The target is acetolactate synthase from Paracoccaceae, possibly a single domain of it.

Target sequence: MAVPSGQAVSLQDVIWNVPGPEGMTLRFRFLAPGIAPGGGVDFDTASADMQHLCDSFALPRIAAQGPHPEQVIISMSDVAVAFGEAAPEATQYFEAFRIEDGACIWEIY

Starting minibinder: MEKLEDRFLEYIDEKGKNASPEQVERFKKRFLEEYEELKKAGDDEELEELIYKQALYFHFLFNGDLNIEDVKKYLQ

Co-folded model of the target and the binder:
């Protein structure tokens, strides 16, 4: 799928209805080999790609499902990792968003 | 230099192993900025609330679950 950086991105999975600190969350986990060390995609670049993925990929799917999550989490990893397990050898980036007026509002952490 | 913020920074290092070093550093920098603002304002009760809330959010964001007991245990 297309992102601003032009890197290759694919969906690994979606973790639905996870109770988070502020309420229900939805987590979209992506594979992006380019974020690996030496791959040419740094954290700032990946962060912008994740904003785009929230706006263009996650929002349409949330609108089609019905329940409005309190927070959307977008993650990228260079290799597939099991949800909830330690993977120190993988490069992973995470961004959180709130949905407001049909847009993903970045909640920087 | 209070015990609570030092334990918070240790907690972030312990629980941030799934996140890249760059992202952990960004989180710590933003925490310190908010901490210093609240400290200047004399909002001591809000400083403690900030630390617990941020630790909980950090754990959830990078590890995928809510673990209120782990946060309390580590920061007490």
């Amino acid at each position: 799928m297309a992102v601003p950086s032009g890197q290759a991105v694919s969906l690994q999975d979606v973790i639905w209805n996870v109770p988070g600190p502020e309420g229900m969350t939805l987590r979209f986990r992506f594979l992006a080999p380019g974020i690996a060390p030496g791959g040419g995609v740094d954290f700032d670049t990946a962060s912008a790609d994740m904003q785009h993925l929230c706006d263009s990929f996650a929002l349409p799917r949330i609108a089609a499902q019905g329940p409005h999550p309190e927070q959307v989490i977008i993650s990228m990893s260079d290799v597939a990792v099991a949800f909830g397990e330690a993977a120190p050898e993988a490069t992973q980036y995470f961004e959180a968003f709130r949905i407001e007026d049909g847009a993903c509002i970045w909640e920087i952490y | 230099m209070e015990k609570l913020e030092d334990r918070f920074l240790e907690y972030i290092d312990e629980k941030g192993k799934n996140a890249s070093p760059e992202q952990v550093e960004r989180f710590k920098k933003r925490f310190l900025e908010e901490y210093e603002e609240l400290k200047k304002a004399g909002d001591d009760e809000e400083l403690e609330e900030l630390i617990y809330k941020q630790a909980l959010y950090f754990h959830f964001l990078f590890n995928g679950d809510l673990n209120i007991e782990d946060v309390k245990k580590y920061l007490q």

All structures and binding outcomes here are computed by a model that judges the interface, and none is measured.

The first candidate, L66A, ranks worse than the starting design. In a binder loop, L66 rests against the target's G20 and P21, whereas alanine only grazes target P19. Hydrogen bonds elsewhere also rearrange. Losing this small nonpolar contact probably costs something when the rest of the binder is unchanged, and leucine stays.

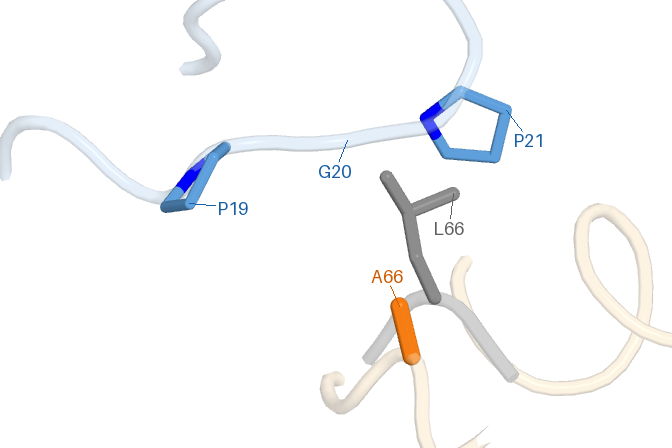
L66A near target P19, G20 and P21, with the old side chain in gray, the new one in orange and target residues in blue. Each close-up shows one of several predicted models, with close polar atoms joined by dashes; the discussion ignores those that don't recur across predictions.

Q54F, in the binder's third helix, is predicted to bind worse. Neither glutamine nor phenylalanine keeps a lasting contact with the target, so the contacts do not explain the drop.

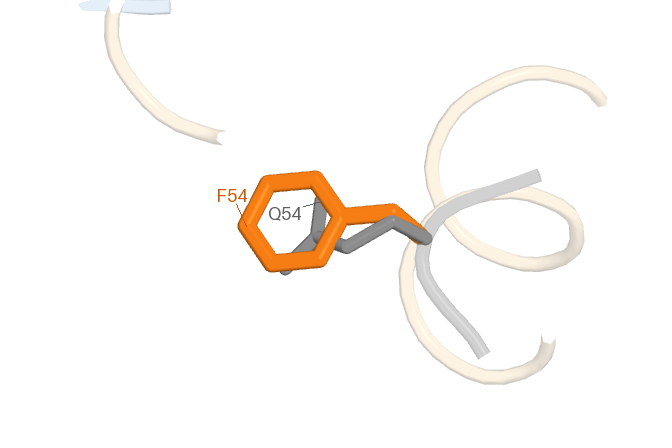
Q54F, with the old binder overlaid on the new pose and no target residue close enough to draw.

L66R scores far below the starting design. The model cannot place this candidate reliably. Arginine brings a long, charged side chain to where leucine meets the target's G20 and P21, which offer no countercharge and probably suit it poorly.

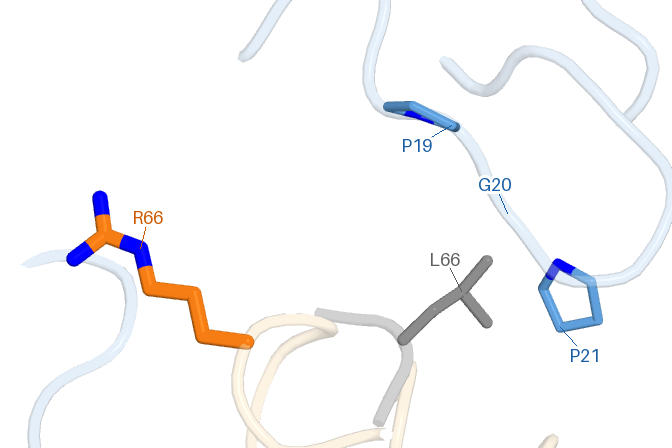
L66R overlaid on the earlier pose, beside target P19, G20 and P21.

Q23R, in the second helix, is predicted to be very harmful. The binder's Q23 lies against target F43 and F94 and hydrogen bonds to the F94 backbone. With arginine, the binding pose becomes uncertain. A compact, neutral amide seems to fit this aromatic site in a way that a longer, charged group cannot.

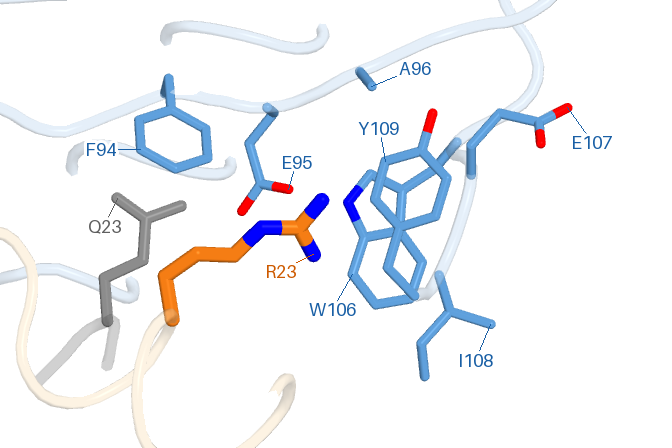
Q23R with target F94, E95, A96 and W106 through Y109.

A19Y ranks worse. The binder's A19, in the loop before the second helix, only brushes target Q92 and F94, and tyrosine packs against both. Other contacts shift, however: binder N18 loses its hydrogen bond to the target's A87 backbone, and binder R26 leaves target I108. The ring may gain its contacts by nudging the rest of the binder out of place.

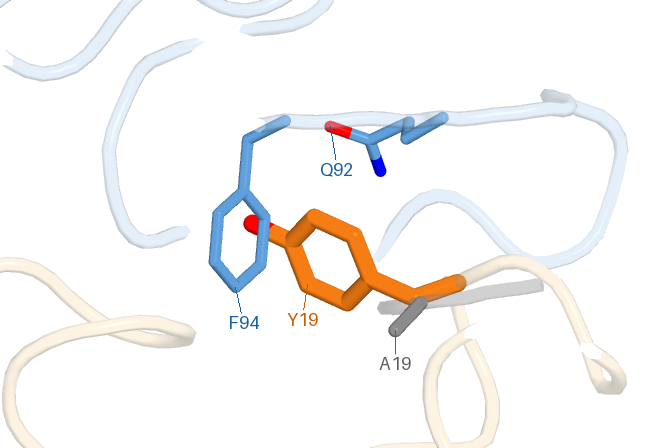
A19Y beside target Q92 and F94.

Together, Q23F and L61M are predicted to bind worse. Phenylalanine at binder position 23 keeps target F43 and F94 and adds Y93, but the hydrogen bond to the F94 backbone disappears, as does the backbone pairing of binder S20 with target Q92. In the third helix, methionine keeps leucine's contacts with target I73, F94 and Y109 and its backbone hydrogen bond to target R27. The lost hydrogen bonds are a plausible cause, though neither edit is tested alone.

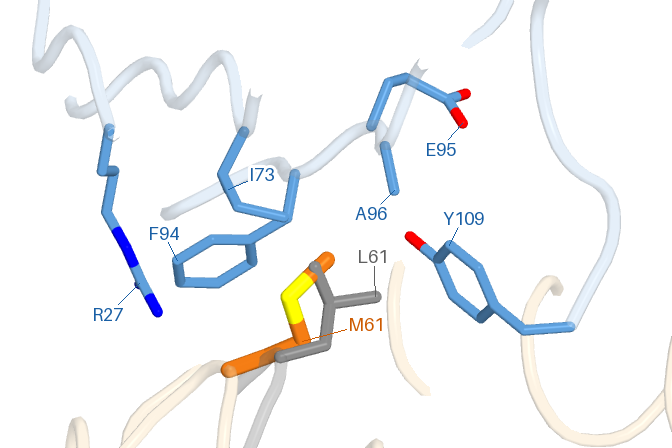
L61M among target R27, I73, F94, E95, A96 and Y109.

F60E scores far below the starting design. From the third helix, the binder's F60 covers target V18, G20, P21, T25 and I73, while its backbone hydrogen bonds to target R27. The glutamate candidate has no dependable pose, probably because it removes a broad hydrophobic contact and puts a charge on a mostly nonpolar patch.

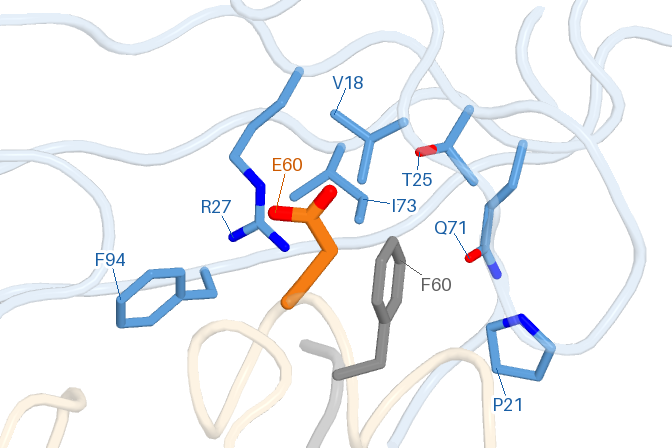
F60E overlaid on the earlier pose, with target residues including V18, P21, T25, R27 and I73.

F62P is predicted to bind much worse. The binder's F62 leans on target F94, and with proline the model finds no convincing arrangement. Proline lacks a backbone NH and may distort the third helix right beside binder F60 and L61.

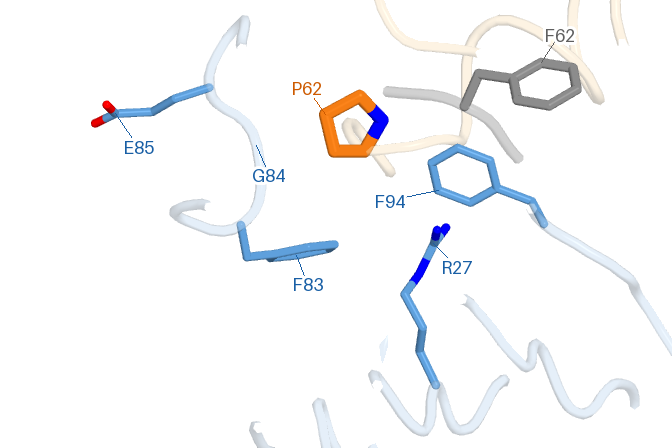
F62P overlaid on the earlier pose, near target R27, F83, G84, E85 and F94.

R26Y ranks far worse. The binder's R26, in the second helix, packs against target F43 and I108, forms a salt bridge with target E95 and hydrogen bonds to the target's Y109 backbone. No reliable pose emerges with tyrosine, which likely cannot replace arginine's combination of reach, charge and hydrogen bond donors.

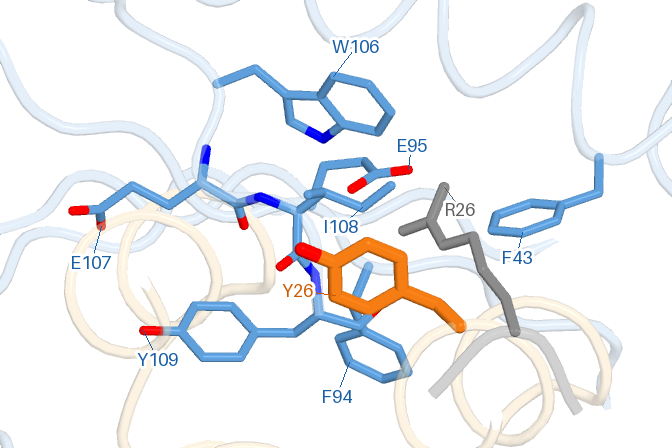
R26Y overlaid on the earlier pose, with target residues including F43, E95, I108 and Y109.

The pair K53V and Q54M is predicted to be very harmful. In the third helix, K53 only skims the target's E22 and Q54 has no stable target contact, yet the candidate's placement becomes unclear. Losing a positive charge near that glutamate, or making the helix surface greasier, could contribute, but the contacts settle nothing.

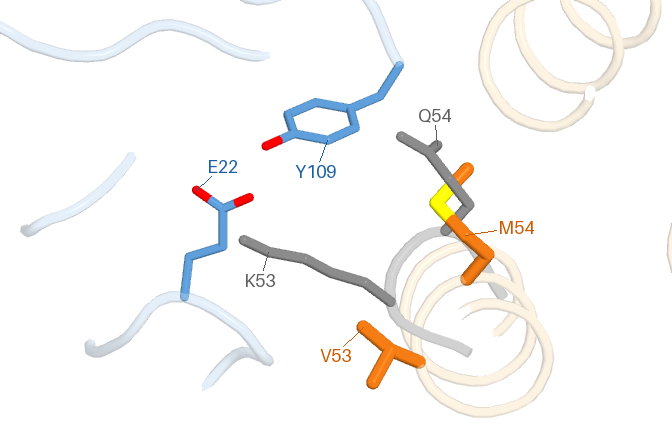
K53V and Q54M near target E22 and Y109.

F27H scores far below the starting design. The binder's F27, in the second helix, packs against target Y109. The smaller, more polar histidine leaves the pose in doubt, suggesting that a hydrophobic ring matters here, for that contact or for the binder's own packing.

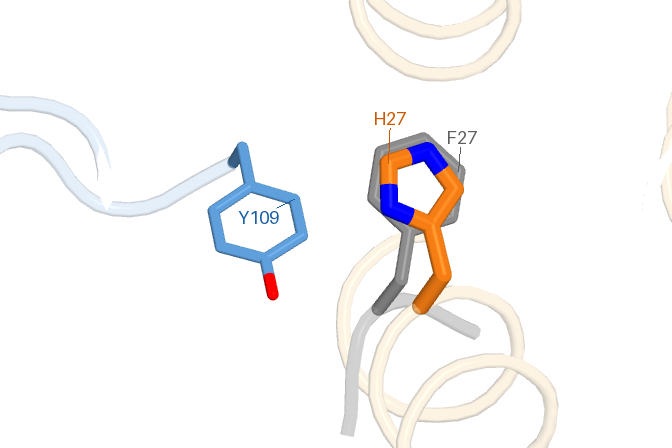
F27H beside target Y109.

E22L with R26K is predicted to bind worse. Both binder residues originally touch target F43, and this candidate cannot be positioned with confidence. Lysine keeps the charge but may not bridge target E95 and the Y109 backbone as arginine does. The leucine could equally be responsible.

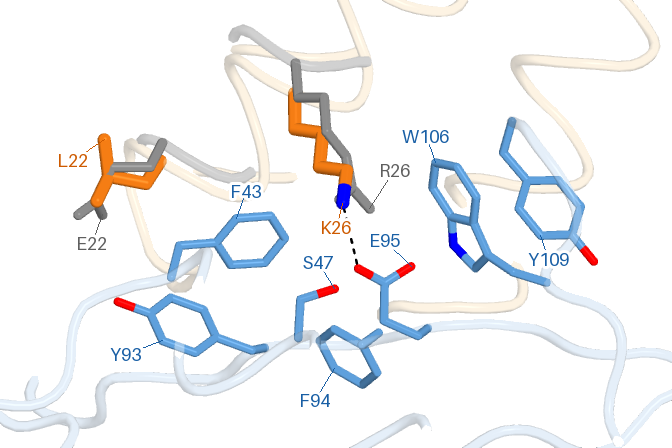
E22L and R26K with target residues including F43, E95 and Y109.

F62Y ranks worse, so the starting design is still the best design so far. The edit adds only a hydroxyl to the ring that meets target F94, but the pose is no longer well defined. The site may have little room for extra bulk or polarity.

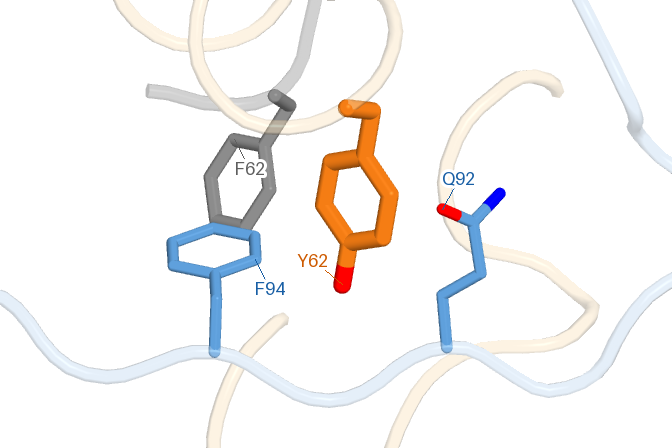
F62Y near target Q92 and F94.

F62V combined with L66A is predicted to bind better and becomes the best design so far. Valine keeps the contact with target F94, while A66 has no lasting target contact. Binder L61 gains packing against target E95, and binder N18 gains a hydrogen bond to the target's E85 backbone. Since L66A alone is predicted to be harmful, the gain seems to need valine, which may let the helix sit more snugly. Whether valine needs A66 is untested, and both edits carry forward.

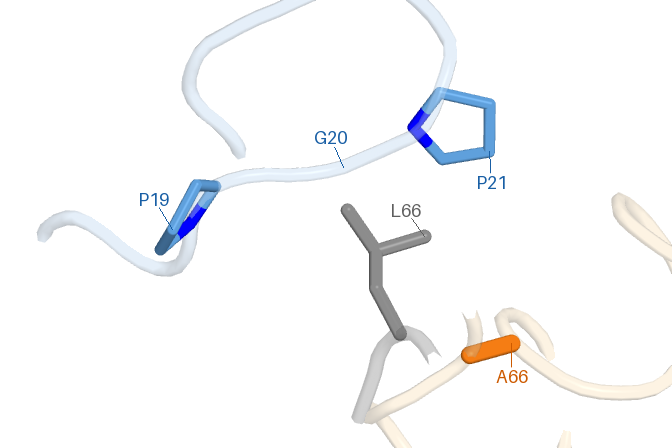
L66A near target P19, G20 and P21.

Y57H scores above the best design so far and is kept. From the third helix, tyrosine packs against target P21, E22 and Y109 and hydrogen bonds to that E22. Histidine preserves all of this and adds a hydrogen bond to target Y109, and binder R26 again bonds to the Y109 backbone. A smaller ring with two nitrogens appears well suited to linking these two target loops.

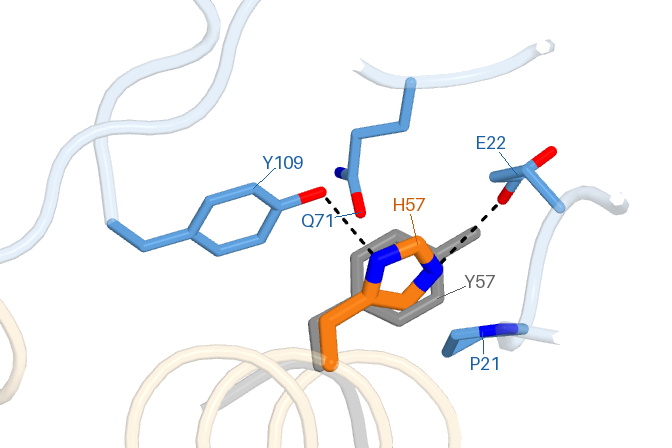
Y57H among target P21, E22, Q71 and Y109.

K53H with V62A ranks far worse than the best design so far, and both edits are dropped. H53 gains a hydrogen bond to target E22, and A62 still touches target F94, now joined by binder F58. However, binder A19 loses target F94, binder F60 loses target P19 and binder L61 loses target E95. Alanine may be too small to support this packing, although its effect cannot be separated from that of K53H.

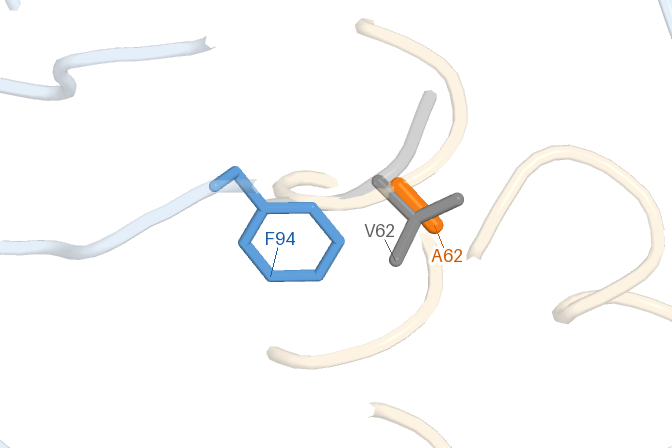
V62A beside target F94.

K15Y, in the first helix, is predicted to be helpful and joins the best design so far. Neither side chain holds a contact with the target, and the contacts of binder N18 with target E85 and binder L61 with target E95 are lost. The interface contacts offer no explanation for the gain.

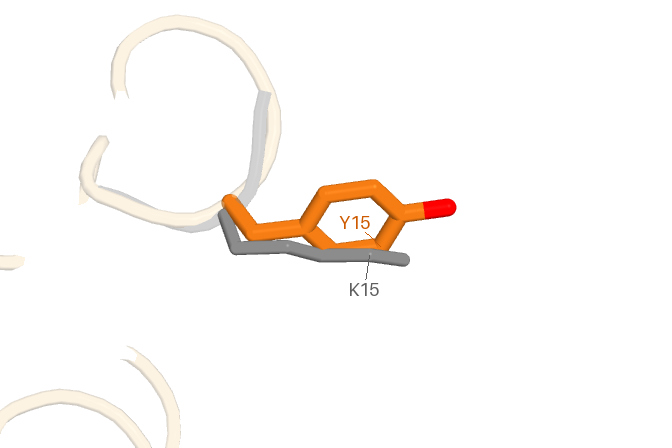
K15Y, with no target residue close enough to draw.

R30L is predicted to bind much worse than the best design so far and is discarded. In the second helix, leucine packs against target I108 as arginine does, but binder R26 loses both its contact with I108 and its hydrogen bond to the target's Y109 backbone. Arginine at position 30 may help hold R26 and this target loop together.

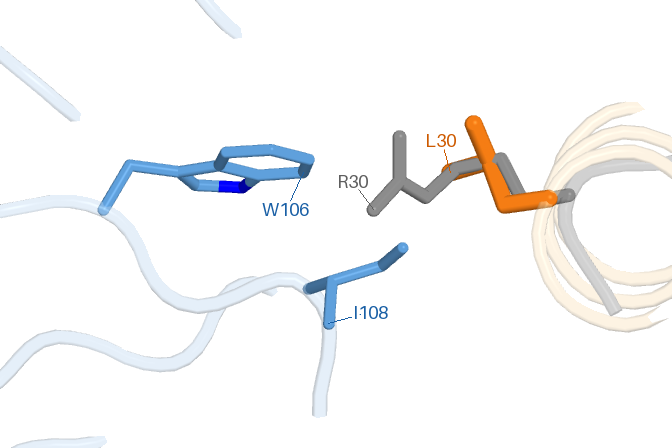
R30L near target W106 and I108.

The best design overall carries K15Y, Y57H, F62V and L66A. It is predicted to bind far better than the starting design, and its interface is modelled with confidence.

Final sequence: MEKLEDRFLEYIDEYGKNASPEQVERFKKRFLEEYEELKKAGDDEELEELIYKQALHFHFLVNGDANIEDVKKYLQ

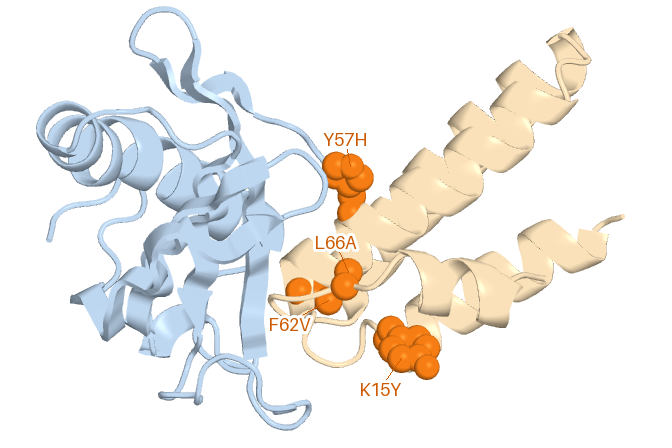
The final complex, with the target in pale blue, the binder in pale orange and side chains that differ from the start as orange spheres.

The predictions favor a binder that grips this target with two helices and a short loop. On the third helix, they favor a large hydrophobic ring at position 60 over the patch from target V18 and P21 to I73, and a nonpolar residue such as leucine at 61 against target I73, F94 and Y109. Histidine at 57 links target E22 and Y109. Valine at 62 suits target F94, at least alongside alanine at 66.

On the second helix, the favored residues are glutamine at 23 for the target's F94 backbone, arginine at 26 for target E95 and the Y109 backbone, phenylalanine at 27 against target Y109, and arginine at 30 beside target I108. The preceding loop does better with a small residue at 19, and its S20 pairs with the backbone of target Q92. Tyrosine at 15 is favored for reasons that remain unclear.

The predictions argue against glutamate at binder position 60, arginine at 23 or 66, proline or tyrosine at 62, and phenylalanine at 54. They also discourage adding hydrophobic bulk at the expense of hydrogen bonds to the target's backbone.